Biochemist: The target is CutA, a divalent-cation tolerance protein from Leptospira, and the binder is a nanobody.

Target sequence: MASEEILVFTTISDRDMAEEHISEMLEQGIIISGTIFPEVELVYLWEGKITVDTENKILLKTTADKYDAIETYIQKRHPYIAPEIIRMDVSFGSPAYKAFVADKIKKNS

Starting nanobody: QLQLVESGGGLVQAGGSMRLSCAASRNIRGIKIGWHRQAPGKQRELVAKISSSRIRYADSVKGRFTISRDNTKNTVYLQMNSLKVEDTAVYYCAAKEGPYYPRYWGQGTQVTVSS

Here is the predicted structure of the unmutated complex.
Amino acid sequence: MASEEILVFTTISDRDMAEEHISEMLEQGIIISGTIFPEVELVYLWEGKITVDTENKILLKTTADKYDAIETYIQKRHPYIAPEIIRMDVSFGSPAYKAFVADKIKKNS
Amino acid sequence: QLQLVESGGGLVQAGGSMRLSCAASRNIRGIKIGWHRQAPGKQRELVAKISSSRIRYADSVKGRFTISRDNTKNTVYLQMNSLKVEDTAVYYCAAKEGPYYPRYWGQGTQVTVSS
């Protein structure tokens, strides 16, 4: 079975907004869970200089059929003009976990 | 697009106080905003920045400057106390609408500290 499970990453500086967005997406049934990795450092080159930003990284667990709804939600509610929204397909997971995910998304739809 | 307008600059005597304002064209909740300054002949440097959970100051201004935010007015403030002649610079408001994006700059406001 091709994996229906996906992870969606986004990044936001406001912790309270992260909690609000996760709660709302849970209530809409478009995610199973959201994980907040608080105050992580993003390190990158910008104009030839090492740049460090502090952000909250958000991991959303869901299924492929919910991706468009998640993207629409984030683009509408996120304070950044072009927020990071990255989908990762789950190519393998334990059978028990995959069954749990499928059951949770079905009951929420 | 986000637009930033600085105000509140001017001439002040050393030891005095001044408050700068940065008015944004839209809601700034969740946007990182800060103040930078550029003295004549020097590179632009960070003065202070504010996010939802963190405030950072340059060492040269710690204890004298305070950054604050009023989301209901879409405005960020820089309260500058105990001003010194070396604080003389053009002060710029800057915002980041996400990581990996260039800072969005206002046009600047002049602060001149006289002895």
């Amino acid at each position: 079975m091709a994996s229906e499970e996906i992870l969606v990453f986004t990044t936001i500086s406001d912790r309270d907004m992260a909690e609000e967005h996760i709660s709302e997406m849970l209530e809409q049934g478009i995610i199973i869970s959201g994980t907040i990795f608080p105050e992580v450092e993003l390190v990158y080159l910008w104009e030839g200089k090492i740049t460090v930003d502090t952000e909250n990284k958000i991991l959303l667990k869901t299924t492929a059929d919910k991706y468009d709804a998640i993207e629409t939600y984030i683009q509408k509610r996120h304070p950044y003009i072009a927020p990071e929204i990255i989908r990762m397909d789950v190519s393998f997971g334990s059978p028990a976990y995959k069954a749990f995910v499928a059951d949770k998304i079905k009951k929420n739809s | 697009q986000l637009q930033l307008v600085e105000s509140g600059g001017g001439l002040v005597q050393a030891g005095g106080s001044m408050r700068l304002s940065c008015a944004a064209s839209r809601n700034i909740r969740g946007i990182k905003i800060g103040w930078h300054r550029q003295a004549p002949g020097k590179q632009r440097e960070l003065v202070a920045k504010i996010s939802s959970s963190r405030i950072r100051y340059a060492d040269s201004v710690k204890g004298r400057f305070t950054i604050s935010r009023d989301n209901t007015k879409n405005t960020v403030y820089l309260q500058m106390n105990s001003l010194k002649v070396e604080d003389t610079a053009v002060y710029y408001c800057a915002a980041k609408e996400g990581p990996y994006y260039p800072r969005y700059w206002g046009q600047g406001t002049q602060v001149t500290v006289s002895s």

Where do they meet?

Structural biologist: Every structure and binding verdict here is a prediction, unsupported by experiment. Numbering runs sequentially along each chain, not by an antibody scheme. The target site combines acidic residues, including D14, D16, E20, E39, D53 and E55, with nonpolar surfaces: L42, Y44 and W46 on a strand, and the loop from P79 to A82. The nanobody's CDR1 and CDR2 lie around target S13 and D14, while CDR3 covers much of the nonpolar area. Each variant is compared with the parent sequence, the best design up to that point.

Biochemist: Does G30→L with S52→F favour or disfavour binding?

Structural biologist: The pair disfavours predicted binding and is dropped. Binder G30 in CDR1 and S52 in CDR2 both hydrogen-bond to target S13, and S52 also rests against target D14. The variant has no reliable placement. Crowding is plausible, but I can't assign it to either substitution.

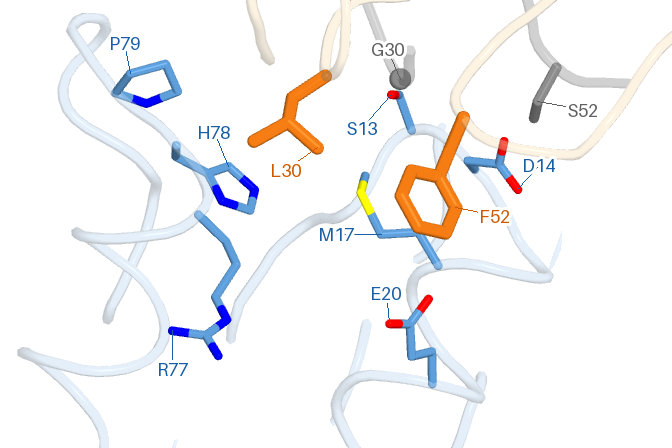
G30→L and S52→F near target S13, D14, M17 and P79, with old side chains gray, new ones orange and target residues blue. Throughout, dashed lines are the polar contacts of just the one model drawn; some don't hold up in repeat predictions, and the text doesn't count them.

Biochemist: Would G30→V alone leave binding unaffected?

Structural biologist: No, predicted binding drops, so glycine stays. Its backbone bonds to target S13, whereas the valine variant finds no convincing pose. I infer that this close approach suits glycine's small size or backbone freedom.

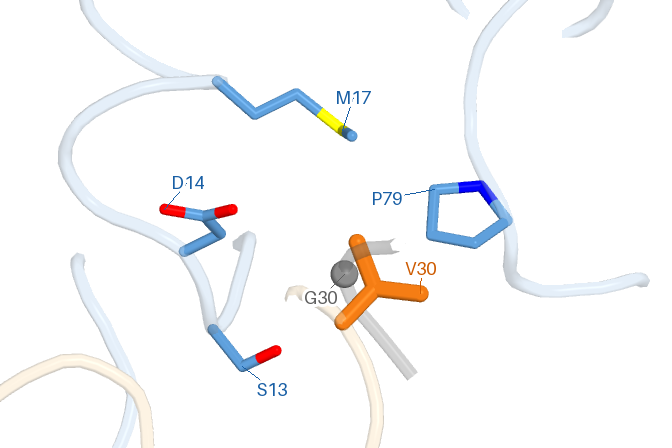
G30→V beside target S13, D14, M17 and P79.

Biochemist: True or false: R29→Y with R54→Y changes binding very little.

Structural biologist: False; modelled binding deteriorates, and both arginines stay. In CDR1, R29 forms salt bridges with target D14 and E20 and lies against M17. In CDR2, R54 touches target E39 and T54. Tyrosines remove positive charge from acidic surroundings, a possible cause, though their own contacts are uncertain.

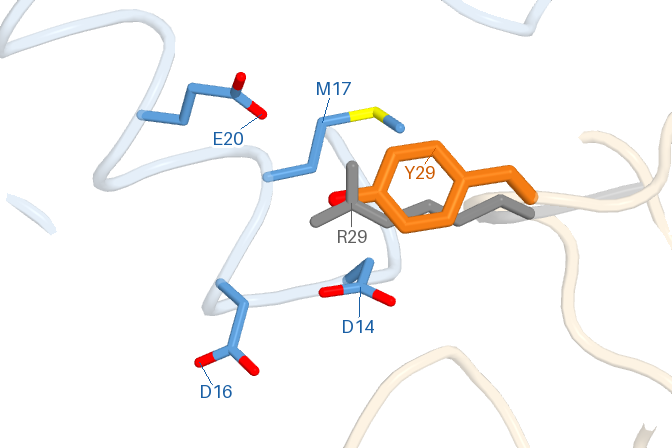
R29→Y with target D14, D16, M17 and E20.

Biochemist: Give me a call on R26→L with I31→P: keep, cut, or indifferent?

Structural biologist: Cut; predicted binding worsens. Both CDR1 residues meet target P79, arginine bonding to its backbone and isoleucine resting against it. The variant cannot be placed with confidence. Leucine lacks a side-chain donor and proline restricts the backbone, so either could contribute.

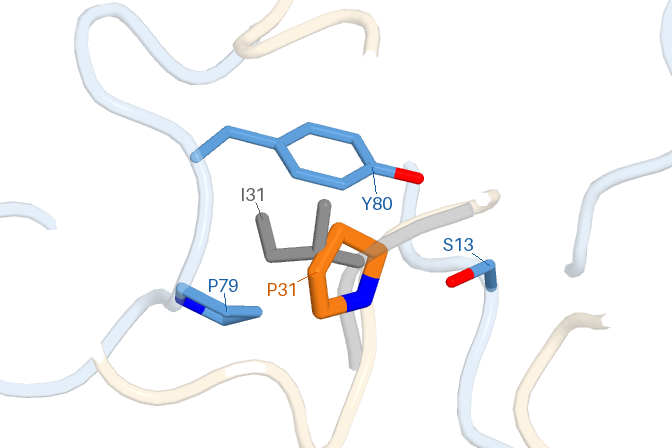
I31→P overlaid on the parent's pose, near target S13, P79 and Y80.

Biochemist: I only have budget for variants that improve binding. Does R29→L qualify?

Structural biologist: It doesn't; computed binding goes down, with no dependable pose. Leucine might suit target M17, but it cannot replace the salt bridges to target D14 and E20. That suggests the charge matters, and arginine stays.

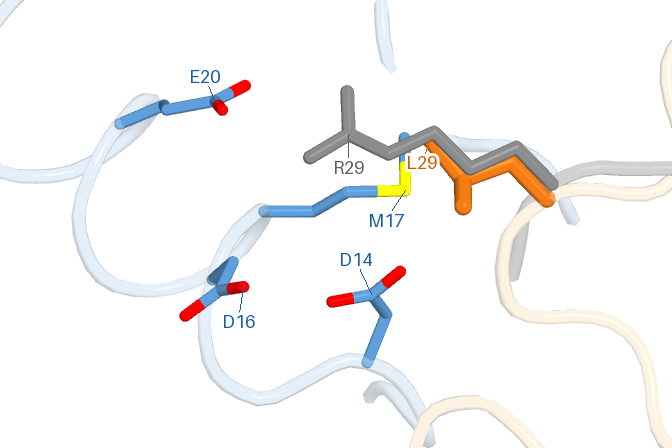
R29→L overlaid on the parent's pose, near target D14, M17 and E20.

Biochemist: Is binding favoured or disfavoured by E97→L with G98→Q?

Structural biologist: Favoured, in the prediction, and both join the parent sequence. In CDR3, L97 lies against target I81 as glutamate does, but without bringing a charge to that nonpolar side chain. Where binder G98 only grazes target Y80, glutamine fits against Y80 and A82 and hydrogen-bonds to the backbone of I81 and A82. Binder P99 also gains target Y44, while binder K32 loses target S13. Either substitution could be helping.

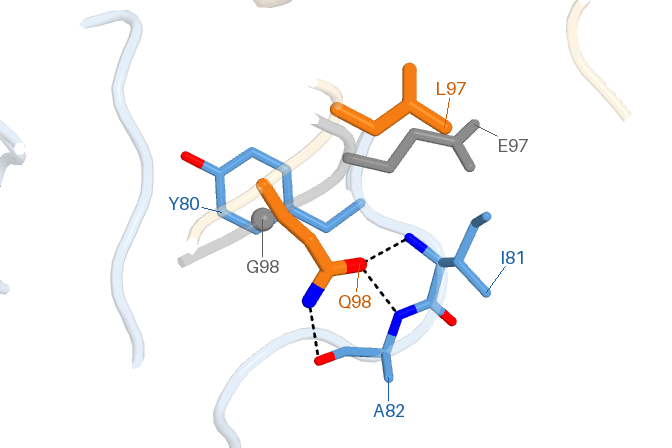
E97→L and G98→Q with target Y80, I81 and A82.

Biochemist: Is it true that I31→Y with R56→K leaves binding unaffected?

Structural biologist: No, binding is expected to drop, so neither is kept. Binder I31 sits by target P79, while R56 in CDR2 has no consistent partner. That makes the bulky tyrosine my suspect, but the variant's pose is unresolved and the substitutions come together.

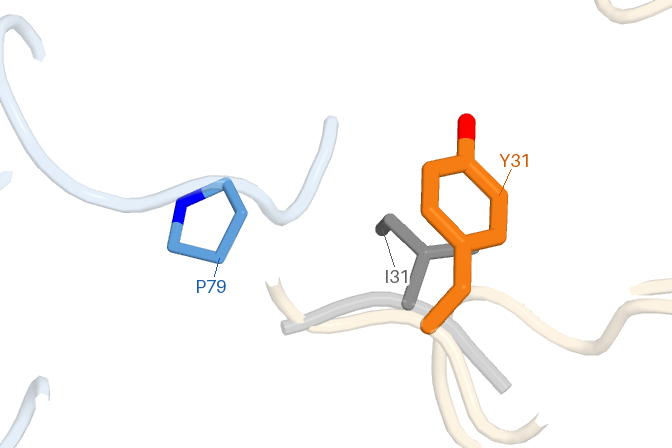
I31→Y beside target P79.

Biochemist: True or false: G30→F makes little difference.

Structural biologist: False; predicted binding deteriorates, and glycine remains. As with valine, a pose with a backbone bond to target S13 gives way to an uncertain one. Both a branched side chain and a ring seem unwelcome here.

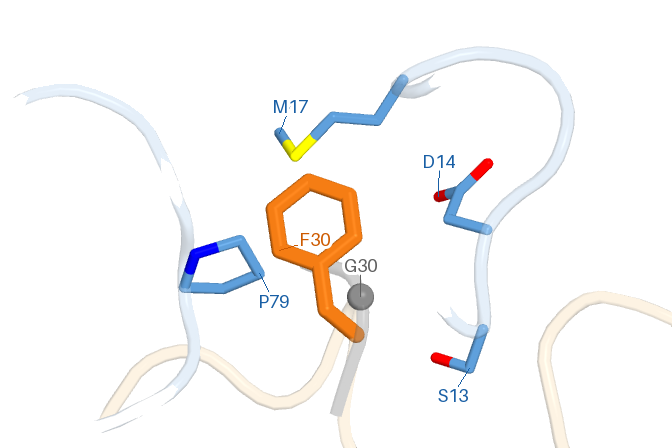
G30→F with target S13, D14, M17 and P79.

Biochemist: Keep, cut, or indifferent on L97→V?

Structural biologist: Keep; modelled binding improves. Leucine contacts target I81, while valine reaches both Y80 and I81. Binder Y104 also settles against target I81, although binder R54 loses a salt bridge to target E39. The shorter side chain may let CDR3 fit this loop more snugly.

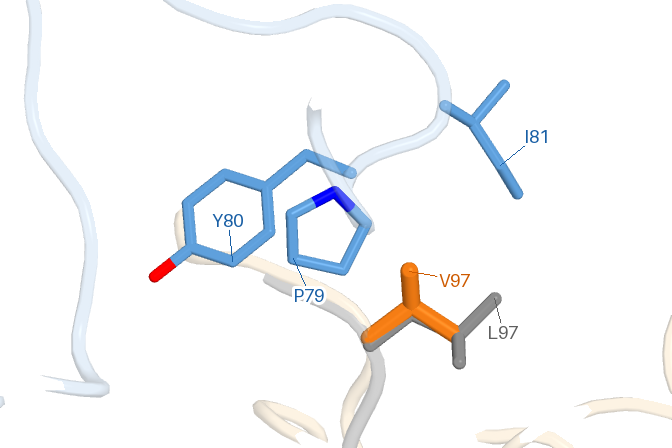
L97→V near target P79, Y80 and I81.

Biochemist: Does R26→L with S52→Y earn a place in my budget?

Structural biologist: It doesn't; predicted binding goes down sharply. Binder L26 loses arginine's bond to the target P79 backbone. Binder Y52 trades serine's bond to target S13 for packing along D14, R15 and D16 and a bond to D16. Binder R54 regains its salt bridge, but V97 loses target Y80 and binder Y104 loses target I81. The gains apparently fail to cover the losses.

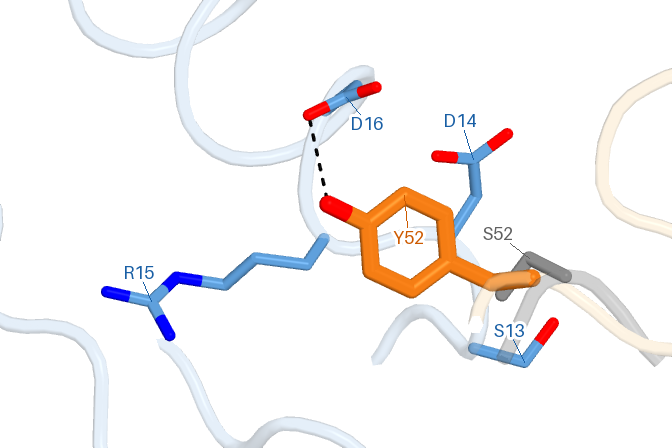
S52→Y with target S13, D14, R15 and D16.

Biochemist: Comment on whether K32→R with R56→Q favours binding.

Structural biologist: It favours predicted binding, and both carry forward. In CDR1, R32 preserves lysine's bond to the target T54 backbone and its salt bridge with E55. Binder position 56 makes no lasting contact either way, so the local contacts don't explain the gain. Changes elsewhere might: binder R54 pairs with target E39, binder P99 meets target D53, and the binder's Y100 backbone bonds to target Y44.

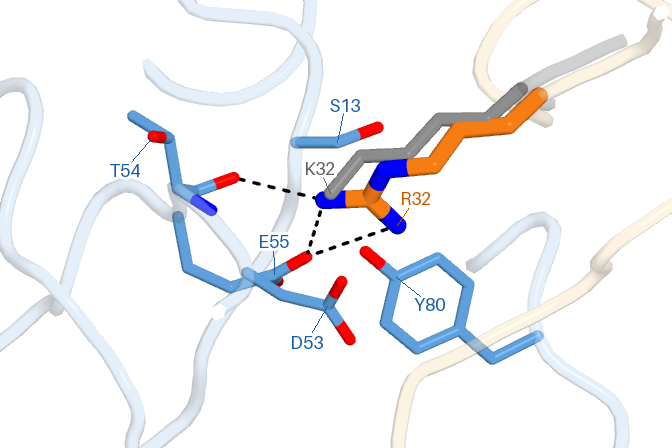
K32→R near target D53, T54 and E55.

Biochemist: Would binding be unaffected by Q98→M with Y100→K?

Structural biologist: No, computed binding drops, and the parent sequence stands. Binder M98 lies along target Y80, I81 and A82 but lacks glutamine's hydrogen bonds to that loop. Binder K100 retains its contacts with target Y44 but loses W46. Both the amide and the aromatic ring may be missed.

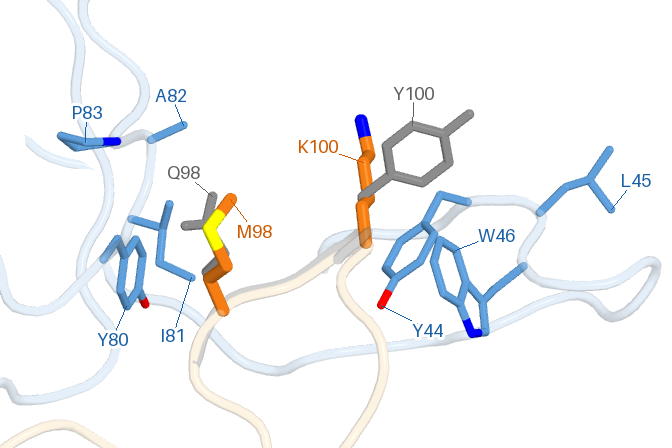
Q98→M and Y100→K with target Y44, W46, Y80, I81 and A82.

Biochemist: True or false: Q98→G alone changes binding very little.

Structural biologist: False; predicted binding deteriorates greatly, so glutamine stays. Glycine merely brushes target Y80, and the bonds to the target I81 and A82 backbone disappear. Neighbouring CDR3 residues also lose contacts with target Y80, D53 and W46. This isolates the value of binder Q98, which probably both anchors the loop and positions its neighbours.

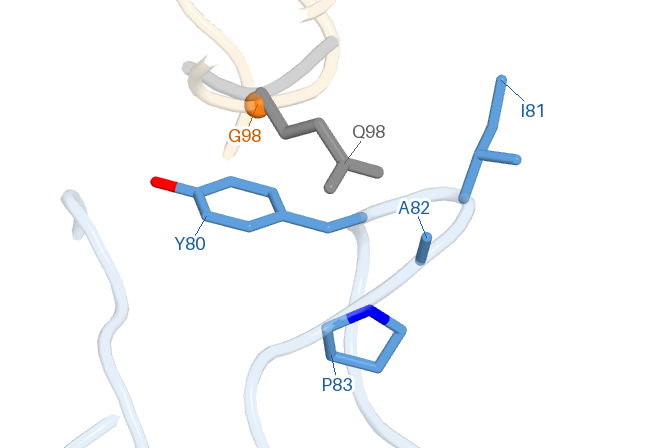
Q98→G beside target Y80, I81, A82 and P83.

Biochemist: What's your call on G30→Y with Y101→T?

Structural biologist: Cut; modelled binding worsens substantially. Binder Y30 retains the backbone bond to target S13 and adds packing against D14, M17 and P79. In CDR3, however, threonine gives up tyrosine's contact with target I81 and only skims W46. Binder R26, R54 and V97 also lose interactions. A ring can evidently fit at position 30, perhaps at a cost elsewhere, but threonine may share the blame.

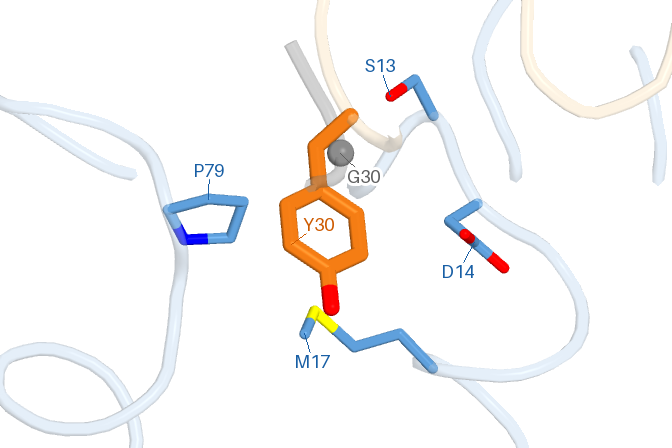
G30→Y with target S13, D14, M17 and P79.

Biochemist: Does R54→Y with P99→E qualify for the budget?

Structural biologist: It doesn't; predicted binding goes down. Binder Y54 loses arginine's hold on target E39 and T54. Binder P99 nestles among target L42, Y44, D53, E55 and Y80; in the variant the pose shifts, and glutamate meets target T11, Y80 and E84. It bonds to the backbone of E84 but sits near its negative charge. Repulsion and the lost salt bridges, including binder R32's with target E55, are plausible costs.

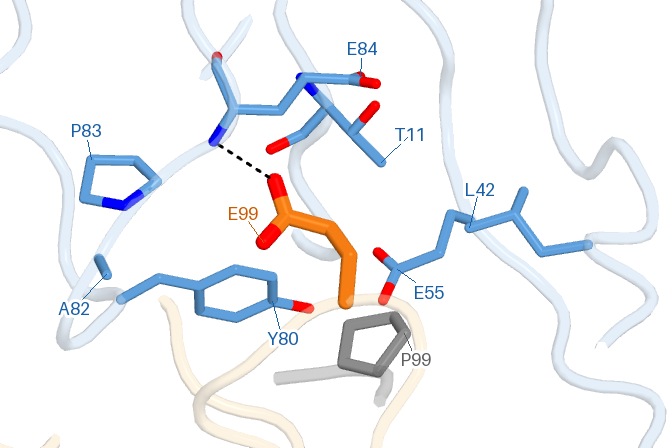
P99→E near target T11, L42, E55, Y80 and E84.

Biochemist: Does R29→M with R32→Y favour or disfavour binding?

Structural biologist: It strongly disfavours computed binding, so both arginines remain. The variant loses salt bridges to target E20 and E55 and the bond to the T54 backbone. Methionine hardly reaches target M17 and P79, and tyrosine just grazes target S13. These neutral side chains seem poor replacements opposite acids.

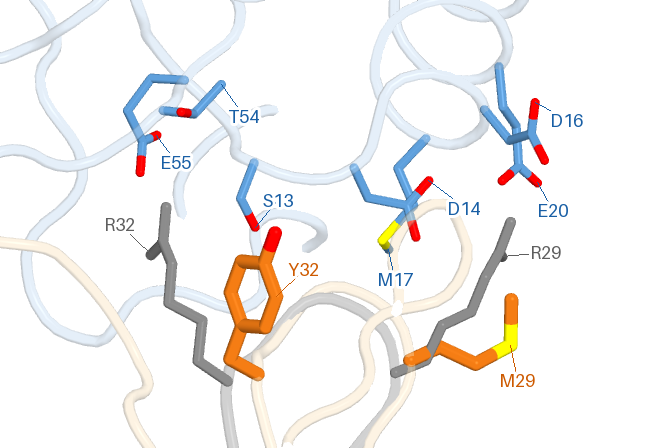
R29→M and R32→Y with target S13, M17, E20, T54 and E55.

Biochemist: Is it true that S52→G with S53→K leaves binding unaffected?

Structural biologist: No, predicted binding rises, and both enter the parent sequence. In CDR2, S53 has no regular partner, whereas K53 forms a salt bridge with target D16. Binder G52 keeps only a trace of serine's contact with target D14. Binder S51 gains a bond to target S13 and binder R32 meets target D53, though binder Y104 leaves target I81. The new charge pair is an appealing explanation, but glycine may also help the loop adjust.

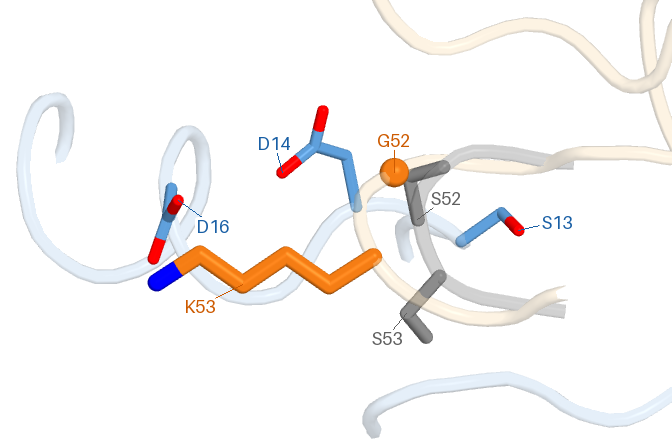
S52→G and S53→K near target S13, D14 and D16.

Biochemist: True or false: Y100→P with Y101→G has little effect.

Structural biologist: False; modelled binding deteriorates severely, and both tyrosines stay. Binder P100 touches target L42 and Y44 but loses W46 and the backbone bond to Y44, possibly because proline has no amide hydrogen. Binder G101 loses target I81 and scarcely meets Y44 and W46. I can't separate those costs.

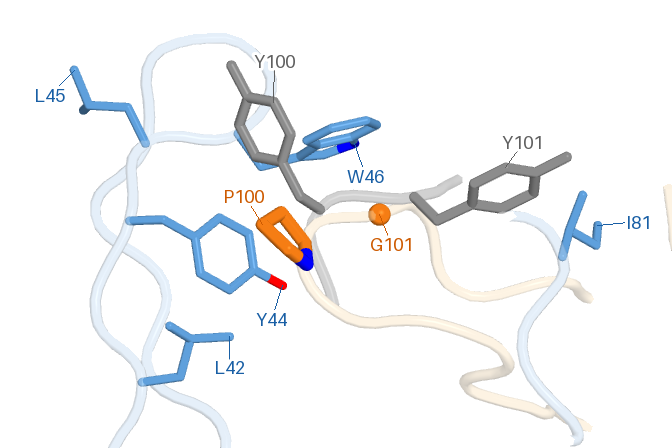
Y100→P and Y101→G with target L42, Y44, W46 and I81.

Biochemist: Is I31→A with K53→Y worth budgeting for?

Structural biologist: No; predicted binding goes down steeply. Alanine removes binder I31's already faint contact with target P79. Binder Y53 rests against target E39 in place of lysine's salt bridge with D16. Binder S51 and V97 lose contacts too. New salt bridges from binder R29 and R32 to target D14 and D53 apparently don't compensate, though neither substitution is judged alone.

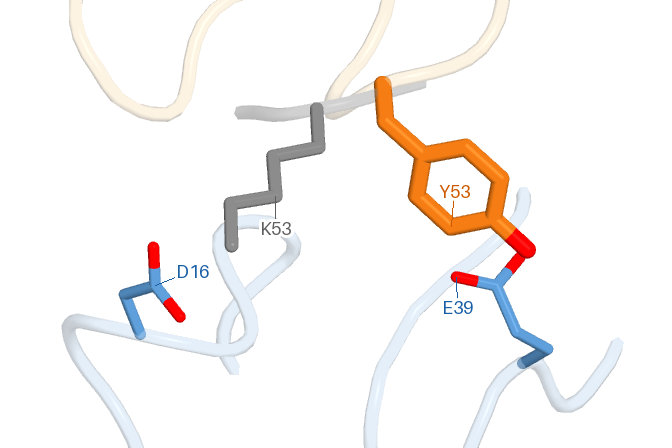
K53→Y with target D16 and E39.

Biochemist: Which design comes out best overall?

Structural biologist: The one carrying K32→R, S52→G, S53→K, R56→Q, E97→V and G98→Q. Its predicted binding is far better than the starting nanobody's, and its interface is modelled with confidence.

Final sequence: QLQLVESGGGLVQAGGSMRLSCAASRNIRGIRIGWHRQAPGKQRELVAKISGKRIQYADSVKGRFTISRDNTKNTVYLQMNSLKVEDTAVYYCAAKVQPYYPRYWGQGTQVTVSS

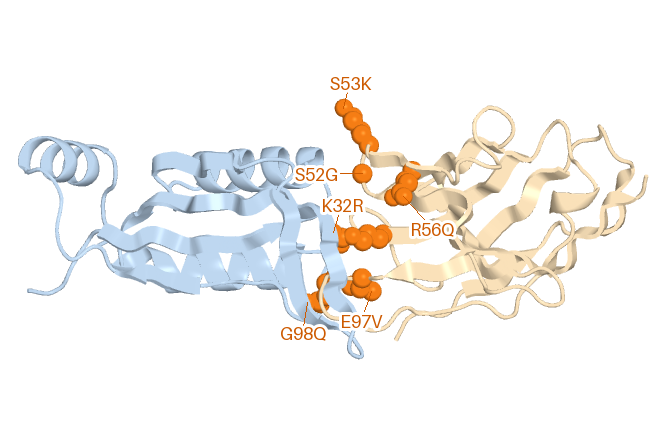
The whole final complex, with the target pale blue, the binder pale orange and side chains that differ from the start as orange spheres.

Biochemist: So what does this target want from a binder?

Structural biologist: The predictions favour a closely fitted CDR3 supported by positive charges. The clearest evidence in CDR3 is for Q98, whose amide bonds to the target's I81 and A82 backbone, and for compact, nonpolar valine at binder position 97. Binder P99, Y100, Y101 and P102 supply rings against the surface formed by target L42, Y44, W46, Y80 and I81.

Around that core, they favour basic side chains facing acids: binder R29, R32, K53, R54 and K96 pair with target E20, E55, D16, E39 and D53, respectively. Binder R26 adds a bond to the target P79 backbone.

They favour keeping glycine at binder position 30 and, less certainly, a small residue at 52. They argue against neutralising the contacting arginines or binder K53, putting an acid at 99, or stripping the rings from 100 and 101, although much of that evidence comes from paired substitutions. Extra packing that displaces hydrogen bonds or charge pairs is generally a poor trade in these models.